Side-chain substitutions in a minibinder against an EcsC family protein

The target is an EcsC family protein from Adonisia turfae, and the sequence used here may be just one domain of it. The binder is a 65-residue miniprotein with three helices.

Target sequence: MSGEKALADLFEKAFDTLDPQEIKKAVDEHGIDKFISRCAKRSAIIGGICGAGGLTTGLLGLPFDVWNNVIQQFRVTLGVIYHQRGICSVGFHDFMKIVGVSVGVETGASVTSTVMLLIAFQILTRLGVSNVAGAVPITGSVVRGSVNYAFISGIGAAVKAIDMNAF

Starting binder: DKIEKLIKKLQKFQSKEAKKGGKNIDNKKFKRKLKKMLKKLIKELIKQGFDTAVQIFQVLLAALD

This is the structural model for those sequences.
């Protein structure tokens, strides 16, 4: 349970770092598609820095750009919620239901600890696989940035496809 | 190639359990099987030098304890 709780706490911390007012303003100013691409670009920039030997360690021993990918994924998700529903005051567990659907996890009525673990595993496995499937094991800012960009862009497409009215 | 097979096996297992939404999962069996798959995958990833992937999957492995 402690490792399971640590992952859940990490994801709640990522959610708590979001600035809903900044996200609202950014979506209003740029539109949802450009907002998503800007989040993907942020992930690409951090990926480039980490690939060049910059920031190395984040929370729970994850590379910092992996952590930043979770944050940008959450920004995109909240931005799409705002775009489709006109609100950005969403509780963590309701937010994670939408995150779960975007990565193929059935949540049912509530996000239990087991469901949270499944969501975390889907997210982190996709990131881990992305760092193998598209890359040679070399130091490379461009390769790592491209992986991070594609991850966030894909999340944006997945979340946009969710019928928010069913929630 | 060996990594590819391990990844496919892991992803198939995870996707199957994700569709169940935790309703019918024996949590202990799920964790035990996933732990075995992760250990094999991490060993091969270390051998081939996929450092970022190793770090990510090691966090997942630790979460099963």

The site is largely hydrophobic and centers on a helical stretch of the target that includes Leu118, Phe121, Leu124, Thr125, Gly128 and Val129. Around it lie the Leu55 to Pro63 loop and the charged residues Glu4, Asp65 and Arg144. All structures and binding effects here are computed predictions, and however plausible, none has been measured.

Each variant is compared with the reference, meaning the best design so far, which is initially the starting binder. Substitutions are always in the binder.

1. Asn24Gly is predicted to leave the stability of the complex about the same. This loop position has no steady contact with the target as either residue, so the side chain appears dispensable. Binder Ile25 loses its packing on target Leu118 and binder Phe50 on target Pro137, at no evident net cost. The reference is unchanged.

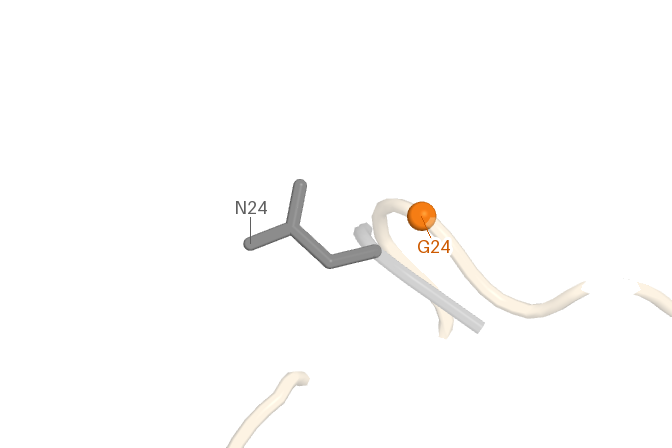
Asn24Gly, with no target residue near enough to draw; close-ups show the old side chain in gray, the new one in orange and target residues in blue. In every panel, a dashed line is a polar contact in that particular model; the text counts only contacts that most of the models share.

2. Ile3Ala makes no appreciable difference to predicted stability. The isoleucine, in helix 1, only grazes target Val132, and alanine gives up even that. Binder Leu45 now packs against Val132, which may make up for so small a loss. The starting binder remains the reference.

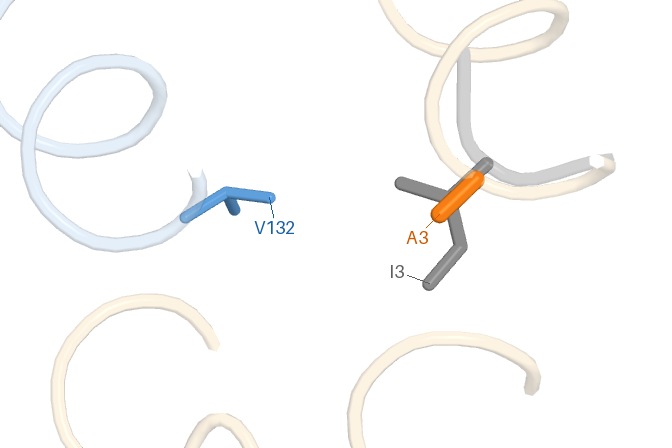
Ile3Ala beside target Val132.

3. Gln48Lys/Thr52Tyr is predicted to stabilize the complex. In helix 3, Thr52 packs on target Asn131 and Arg144 and hydrogen bonds to the arginine. Tyrosine keeps that packing, extends to target Pro63, Asp65 and Val66, and hydrogen bonds to Asp65 instead. A large ring with a polar tip suits such a mixed surface. In helix 2, Gln48 only brushes target Pro137, and lysine has no steady contact. The contacts make tyrosine the likelier contributor, but neither substitution is tested alone. Both are carried into the new reference.

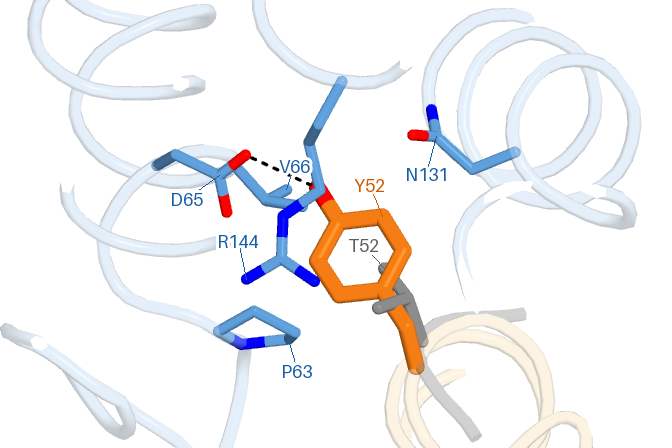
Thr52Tyr with target Pro63, Asp65, Val66, Asn131 and Arg144.

4. Ile56Arg is predicted to destabilize the complex severely. Ile56, in helix 3, sits among target Pro63, Val66, Leu124, Leu127 and Gly128. With arginine, no reliable bound arrangement emerges, so its contacts cannot be described. Presumably a long, charged side chain cannot be accommodated in this nonpolar pocket. Isoleucine stays.

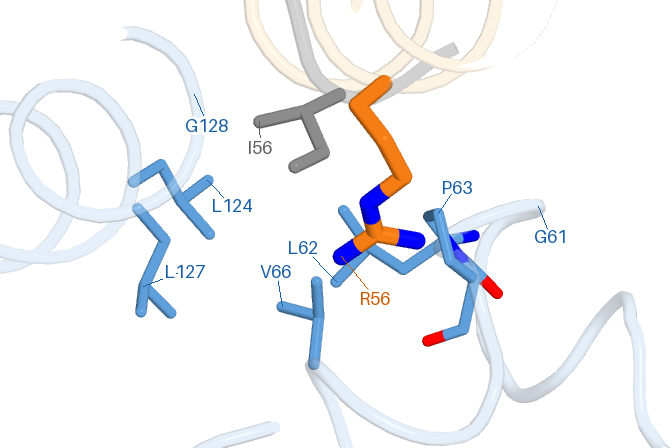
Ile56Arg overlaid on the reference pose, with target Pro63, Val66, Leu124, Leu127 and Gly128 among the residues drawn.

5. With Gln14Asp, the prediction is strong destabilization. The glutamine reaches from helix 1 to lie against target Phe121, Gln122 and Thr125, hydrogen bonding to Gln122. The variant cannot be placed on the target with confidence. Aspartate is shorter and charged, and may be costly to strip of water beside an aromatic ring. It is also a poor helix former. The reference keeps glutamine.

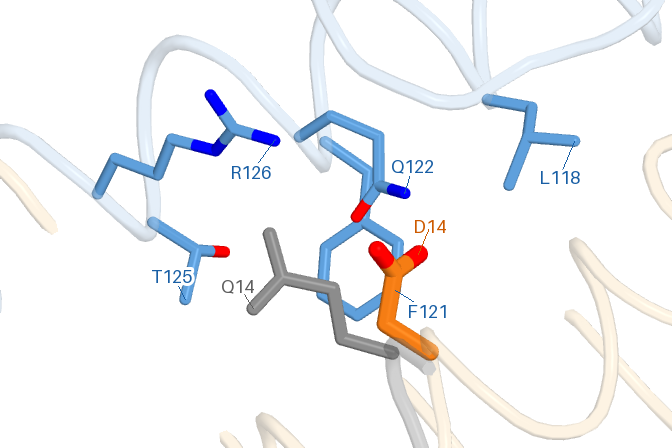
Gln14Asp overlaid on the reference pose, near target Leu118, Phe121, Gln122, Thr125 and Arg126.

6. Lys31Thr/Phe57Val is expected to destabilize the complex. Lys31, in helix 2, forms a salt bridge with target Glu4 and packs on target Leu117, whereas threonine merely skims Leu117. Phe57, in helix 3, covers target Thr125 and Gly128, while valine makes only a glancing contact with target Val129. Either the lost charge pair or the lost aromatic cover could be responsible, and this variant cannot separate them. Neither substitution is kept.

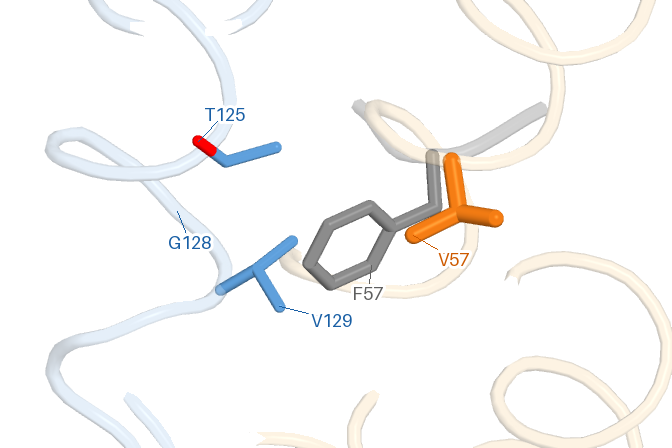
Phe57Val with target Thr125, Gly128 and Val129.

7. Ile56Glu brings a large predicted destabilization. As with arginine, there is no dependable model of the bound state to replace the isoleucine's packing on target Pro63, Val66, Leu124, Leu127 and Gly128. Since both signs of charge fare badly, the likely problem is burying any charge in this pocket. The reference stands.

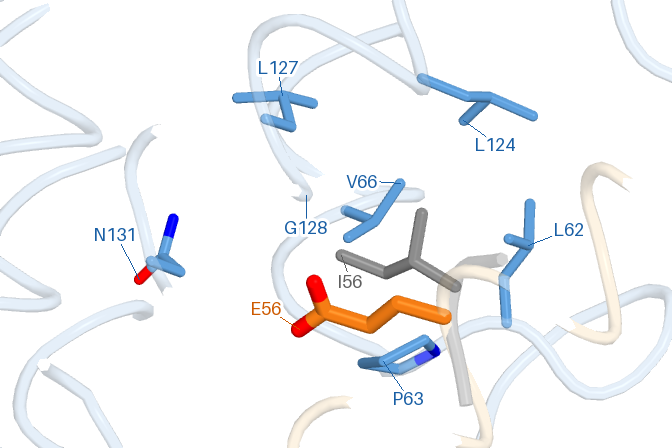
Ile56Glu overlaid on the reference pose, amid target Leu62, Pro63, Val66, Leu124, Leu127, Gly128 and Asn131.

8. Phe30Tyr is predicted to be roughly neutral for the complex. The phenylalanine, in helix 2, packs on target Leu117, Leu118 and Phe121, and tyrosine retains only Leu118. Elsewhere, binder Ile25 regains Leu118, while binder Leu10 and Phe13 come off Phe121. This part of the interface seems able to rearrange around the added hydroxyl. The substitution is not adopted.

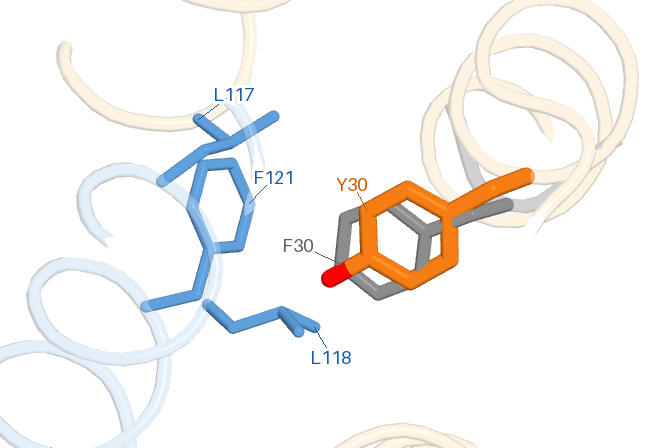
Phe30Tyr with target Leu117, Leu118 and Phe121.

9. The pair Gly49Asp/Gln55Tyr is predicted to destabilize the complex. Loop position 49 has no steady target contact before or after. Binder Gln55, in helix 3, hydrogen bonds to target Thr57 and the backbone of target Gly61, and packs on target Pro63. Tyrosine keeps the Gly61 and Pro63 contacts and adds target Leu55, but loses the Thr57 bond. Binder Tyr52 and Ile56 also slip off Pro63. The ring may crowd its neighbors, or the binder's loop may need glycine's flexibility; the two effects are not isolated. Both substitutions are dropped.

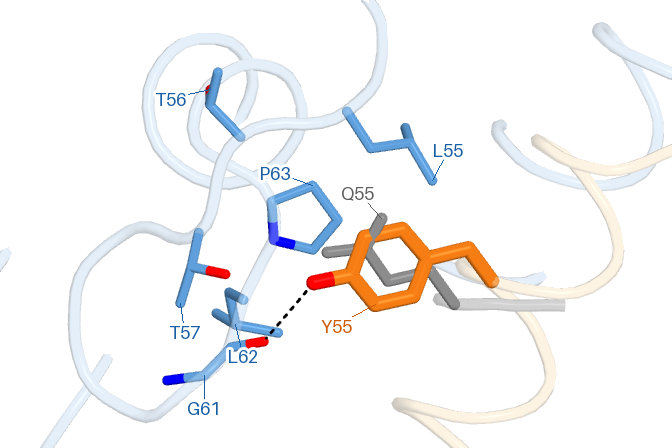
Gln55Tyr beside target Leu55, Thr56, Thr57, Gly61, Leu62 and Pro63.

10. Asn27Leu is predicted to stabilize the complex. In helix 2, the asparagine hydrogen bonds to target Glu4 and packs on target Thr114, while leucine only lightly touches Thr114 and target Leu117. Those local contacts do not explain the gain. Leucine favors a helix more than asparagine does, which might help, and other residues shift: binder Ile25 packs on target Leu118, binder Leu64 on target Phe121, and binder Gln14 hydrogen bonds to target Thr125. This variant becomes the reference.

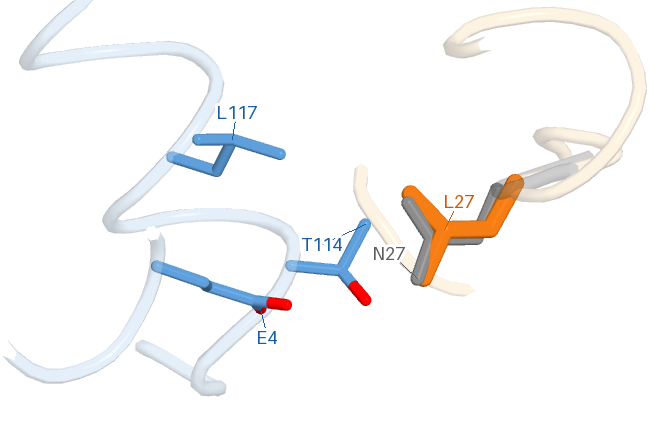
Asn27Leu with target Glu4, Thr114 and Leu117.

11. Predicted stability is essentially unchanged by Gln14Val. In the current reference, the glutamine hydrogen bonds to target Thr125 and the backbone of target Phe121. Valine cannot do so, but packs on Phe121 and target Gln122, and binder Ser15 picks up a hydrogen bond to Gln122. The glutamine's own hydrogen bonds thus look replaceable, suggesting that the trouble with aspartate lies more in its charge. Gln14 is retained.

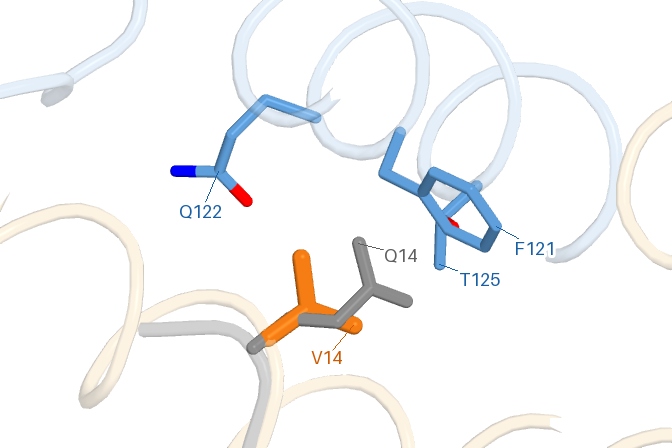
Gln14Val with target Phe121, Gln122 and Thr125.

12. Destabilization is predicted for Glu17Pro. The glutamate, in helix 1, scarcely reaches target Leu118, and proline actually packs against it. However, binder Gln14 loses its hydrogen bond to the target Phe121 backbone and its packing on target Thr125, and binder Ile25 leaves Leu118. Proline lacks the amide hydrogen that helical bonding needs, so it probably distorts the helix and displaces its neighbors. Glutamate stays.

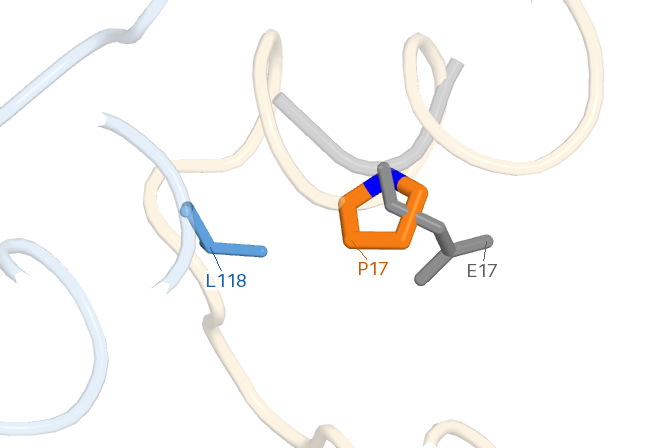
Glu17Pro next to target Leu118.

13. Lys31Arg is predicted to destabilize the complex. Both side chains form the salt bridge with target Glu4, and binder Ala63 even gains a backbone hydrogen bond to that residue. The contacts offer no explanation for the decline, though they do show that preserving a charge pair is no guarantee of an equivalent design. Lysine is kept.

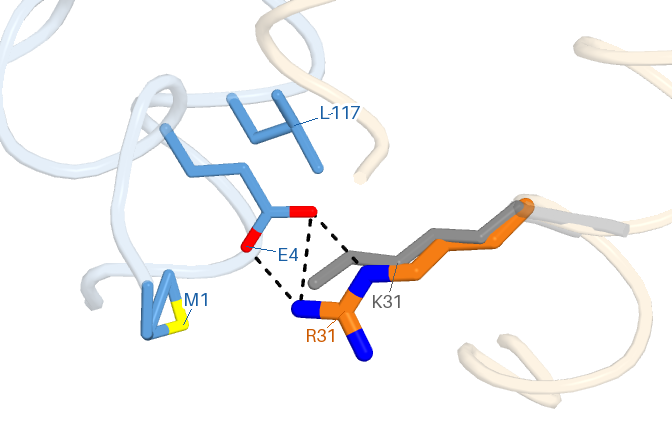
Lys31Arg with target Met1, Glu4 and Leu117.

14. Together, Ile7Leu/Phe30Tyr are expected to destabilize the complex. In helix 1, leucine packs on target Val129 and Val132 just as isoleucine does. Tyr30 keeps target Leu118 and adds target Phe121. The losses are in helix 3, where binder Gln55 gives up its hydrogen bonds to target Thr57 and Gly61, and binder Ile56 comes off target Pro63. Phe30Tyr alone is neutral in variant 8, which casts some suspicion on Ile7Leu, but that comparison uses an earlier reference. Neither goes forward.

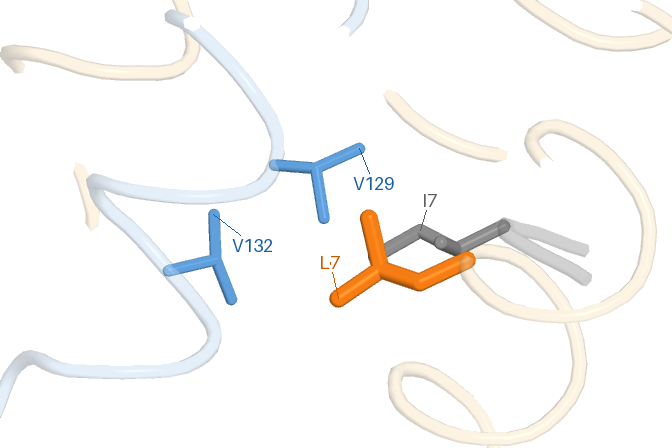
Ile7Leu with target Val129 and Val132.

15. Leu64Phe is predicted to destabilize the complex sharply. Near the end of helix 3, the leucine packs on target Phe121, and phenylalanine reaches target Leu117 as well. Binder Leu10, Phe13 and Gln14 also gain packing on Phe121. Yet Gln14 loses its hydrogen bonds to the Phe121 backbone and target Thr125, and binder Gln55 loses its bond to target Thr57. The larger ring may force the binder to sit differently, although these changes hardly account for so large an effect. The reference keeps leucine.

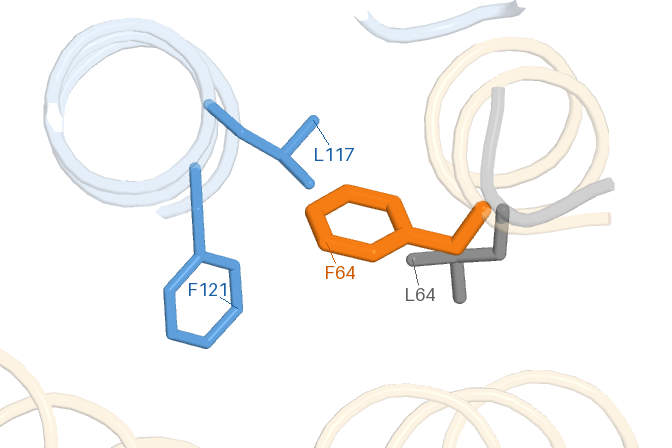
Leu64Phe with target Leu117 and Phe121.

16. For Phe30Leu, the prediction is a more stable complex. Phenylalanine packs on target Leu118 in this reference, and leucine makes only slight contact there. Meanwhile, binder Gln14 and Leu38 gain packing on target Phe121, while binder Ile7 loses target Val132 and binder Ile25 loses Leu118. Any benefit seems indirect: a smaller side chain may let the helices settle around Phe121. The substitution is carried forward.

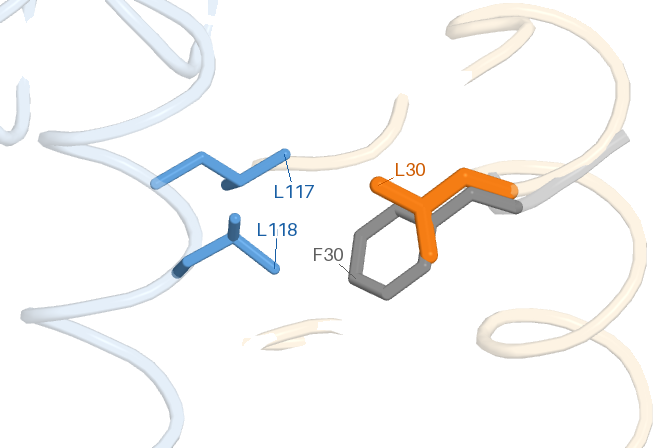
Phe30Leu with target Leu117 and Leu118.

17. Leu34Ala is predicted to destabilize the complex. This helix 2 position packs on target Phe121 as either residue, but a methyl group offers far less nonpolar surface. Binder Leu10 and Phe13 move onto Phe121 as binder Leu38 leaves it. Binder Gln55 also loses its bond to target Gly61, and binder Ile56 its packing on target Pro63. Leucine probably supplies bulk that its neighbors cannot replace, and it stays.

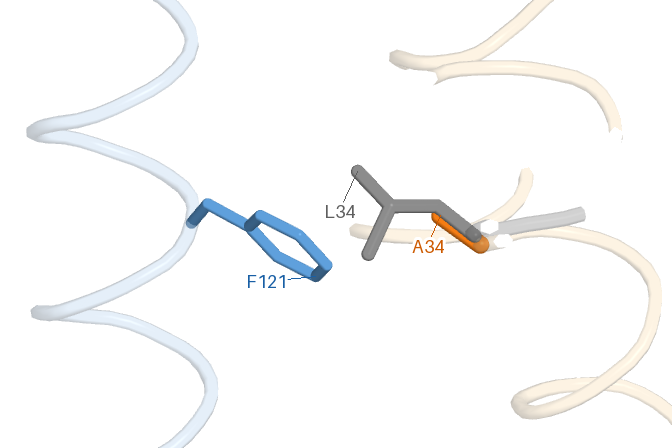
Leu34Ala against target Phe121.

The best design overall is variant 16, which carries Asn27Leu/Phe30Leu/Gln48Lys/Thr52Tyr. It is predicted to form a much more stable complex than the starting binder, with a confidently modelled interface.

Final binder: DKIEKLIKKLQKFQSKEAKKGGKNIDLKKLKRKLKKMLKKLIKELIKKGFDYAVQIFQVLLAALD

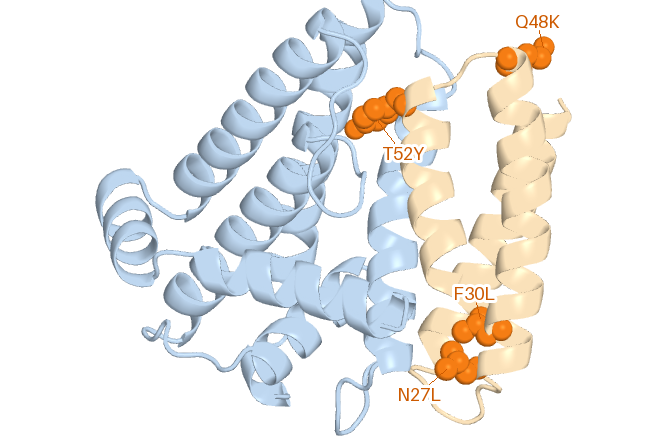
The whole final complex, with the target in pale blue, the binder in pale orange and side chains that differ from the start as orange spheres.

For this target, the predictions favor a hydrophobic interface with polar contacts at its edges. Binder Ile56 fills the pocket formed by target Pro63, Val66, Leu124, Leu127 and Gly128, and should stay nonpolar. Binder Leu34, Leu38, Leu60 and Leu64 gather around target Phe121, where size matters: leucine is preferred to alanine at 34 and to phenylalanine at 64. Nearby, leucine is favored at binder positions 27 and 30, despite little direct contact. Binder position 14 accepts a neutral side chain, either glutamine or valine.

At the edges, the favored design has binder Tyr52 reaching target Asp65, binder Gln55 hydrogen bonding to the target's loop, and binder Phe57 covering target Thr125 and Gly128, though these positions are varied only in paired substitutions. Lysine is preferred to arginine at binder position 31, opposite target Glu4. The predictions argue against either charge at binder position 56, aspartate at 14 and proline at 17, and against assuming that a side chain with more contacts makes a more stable complex.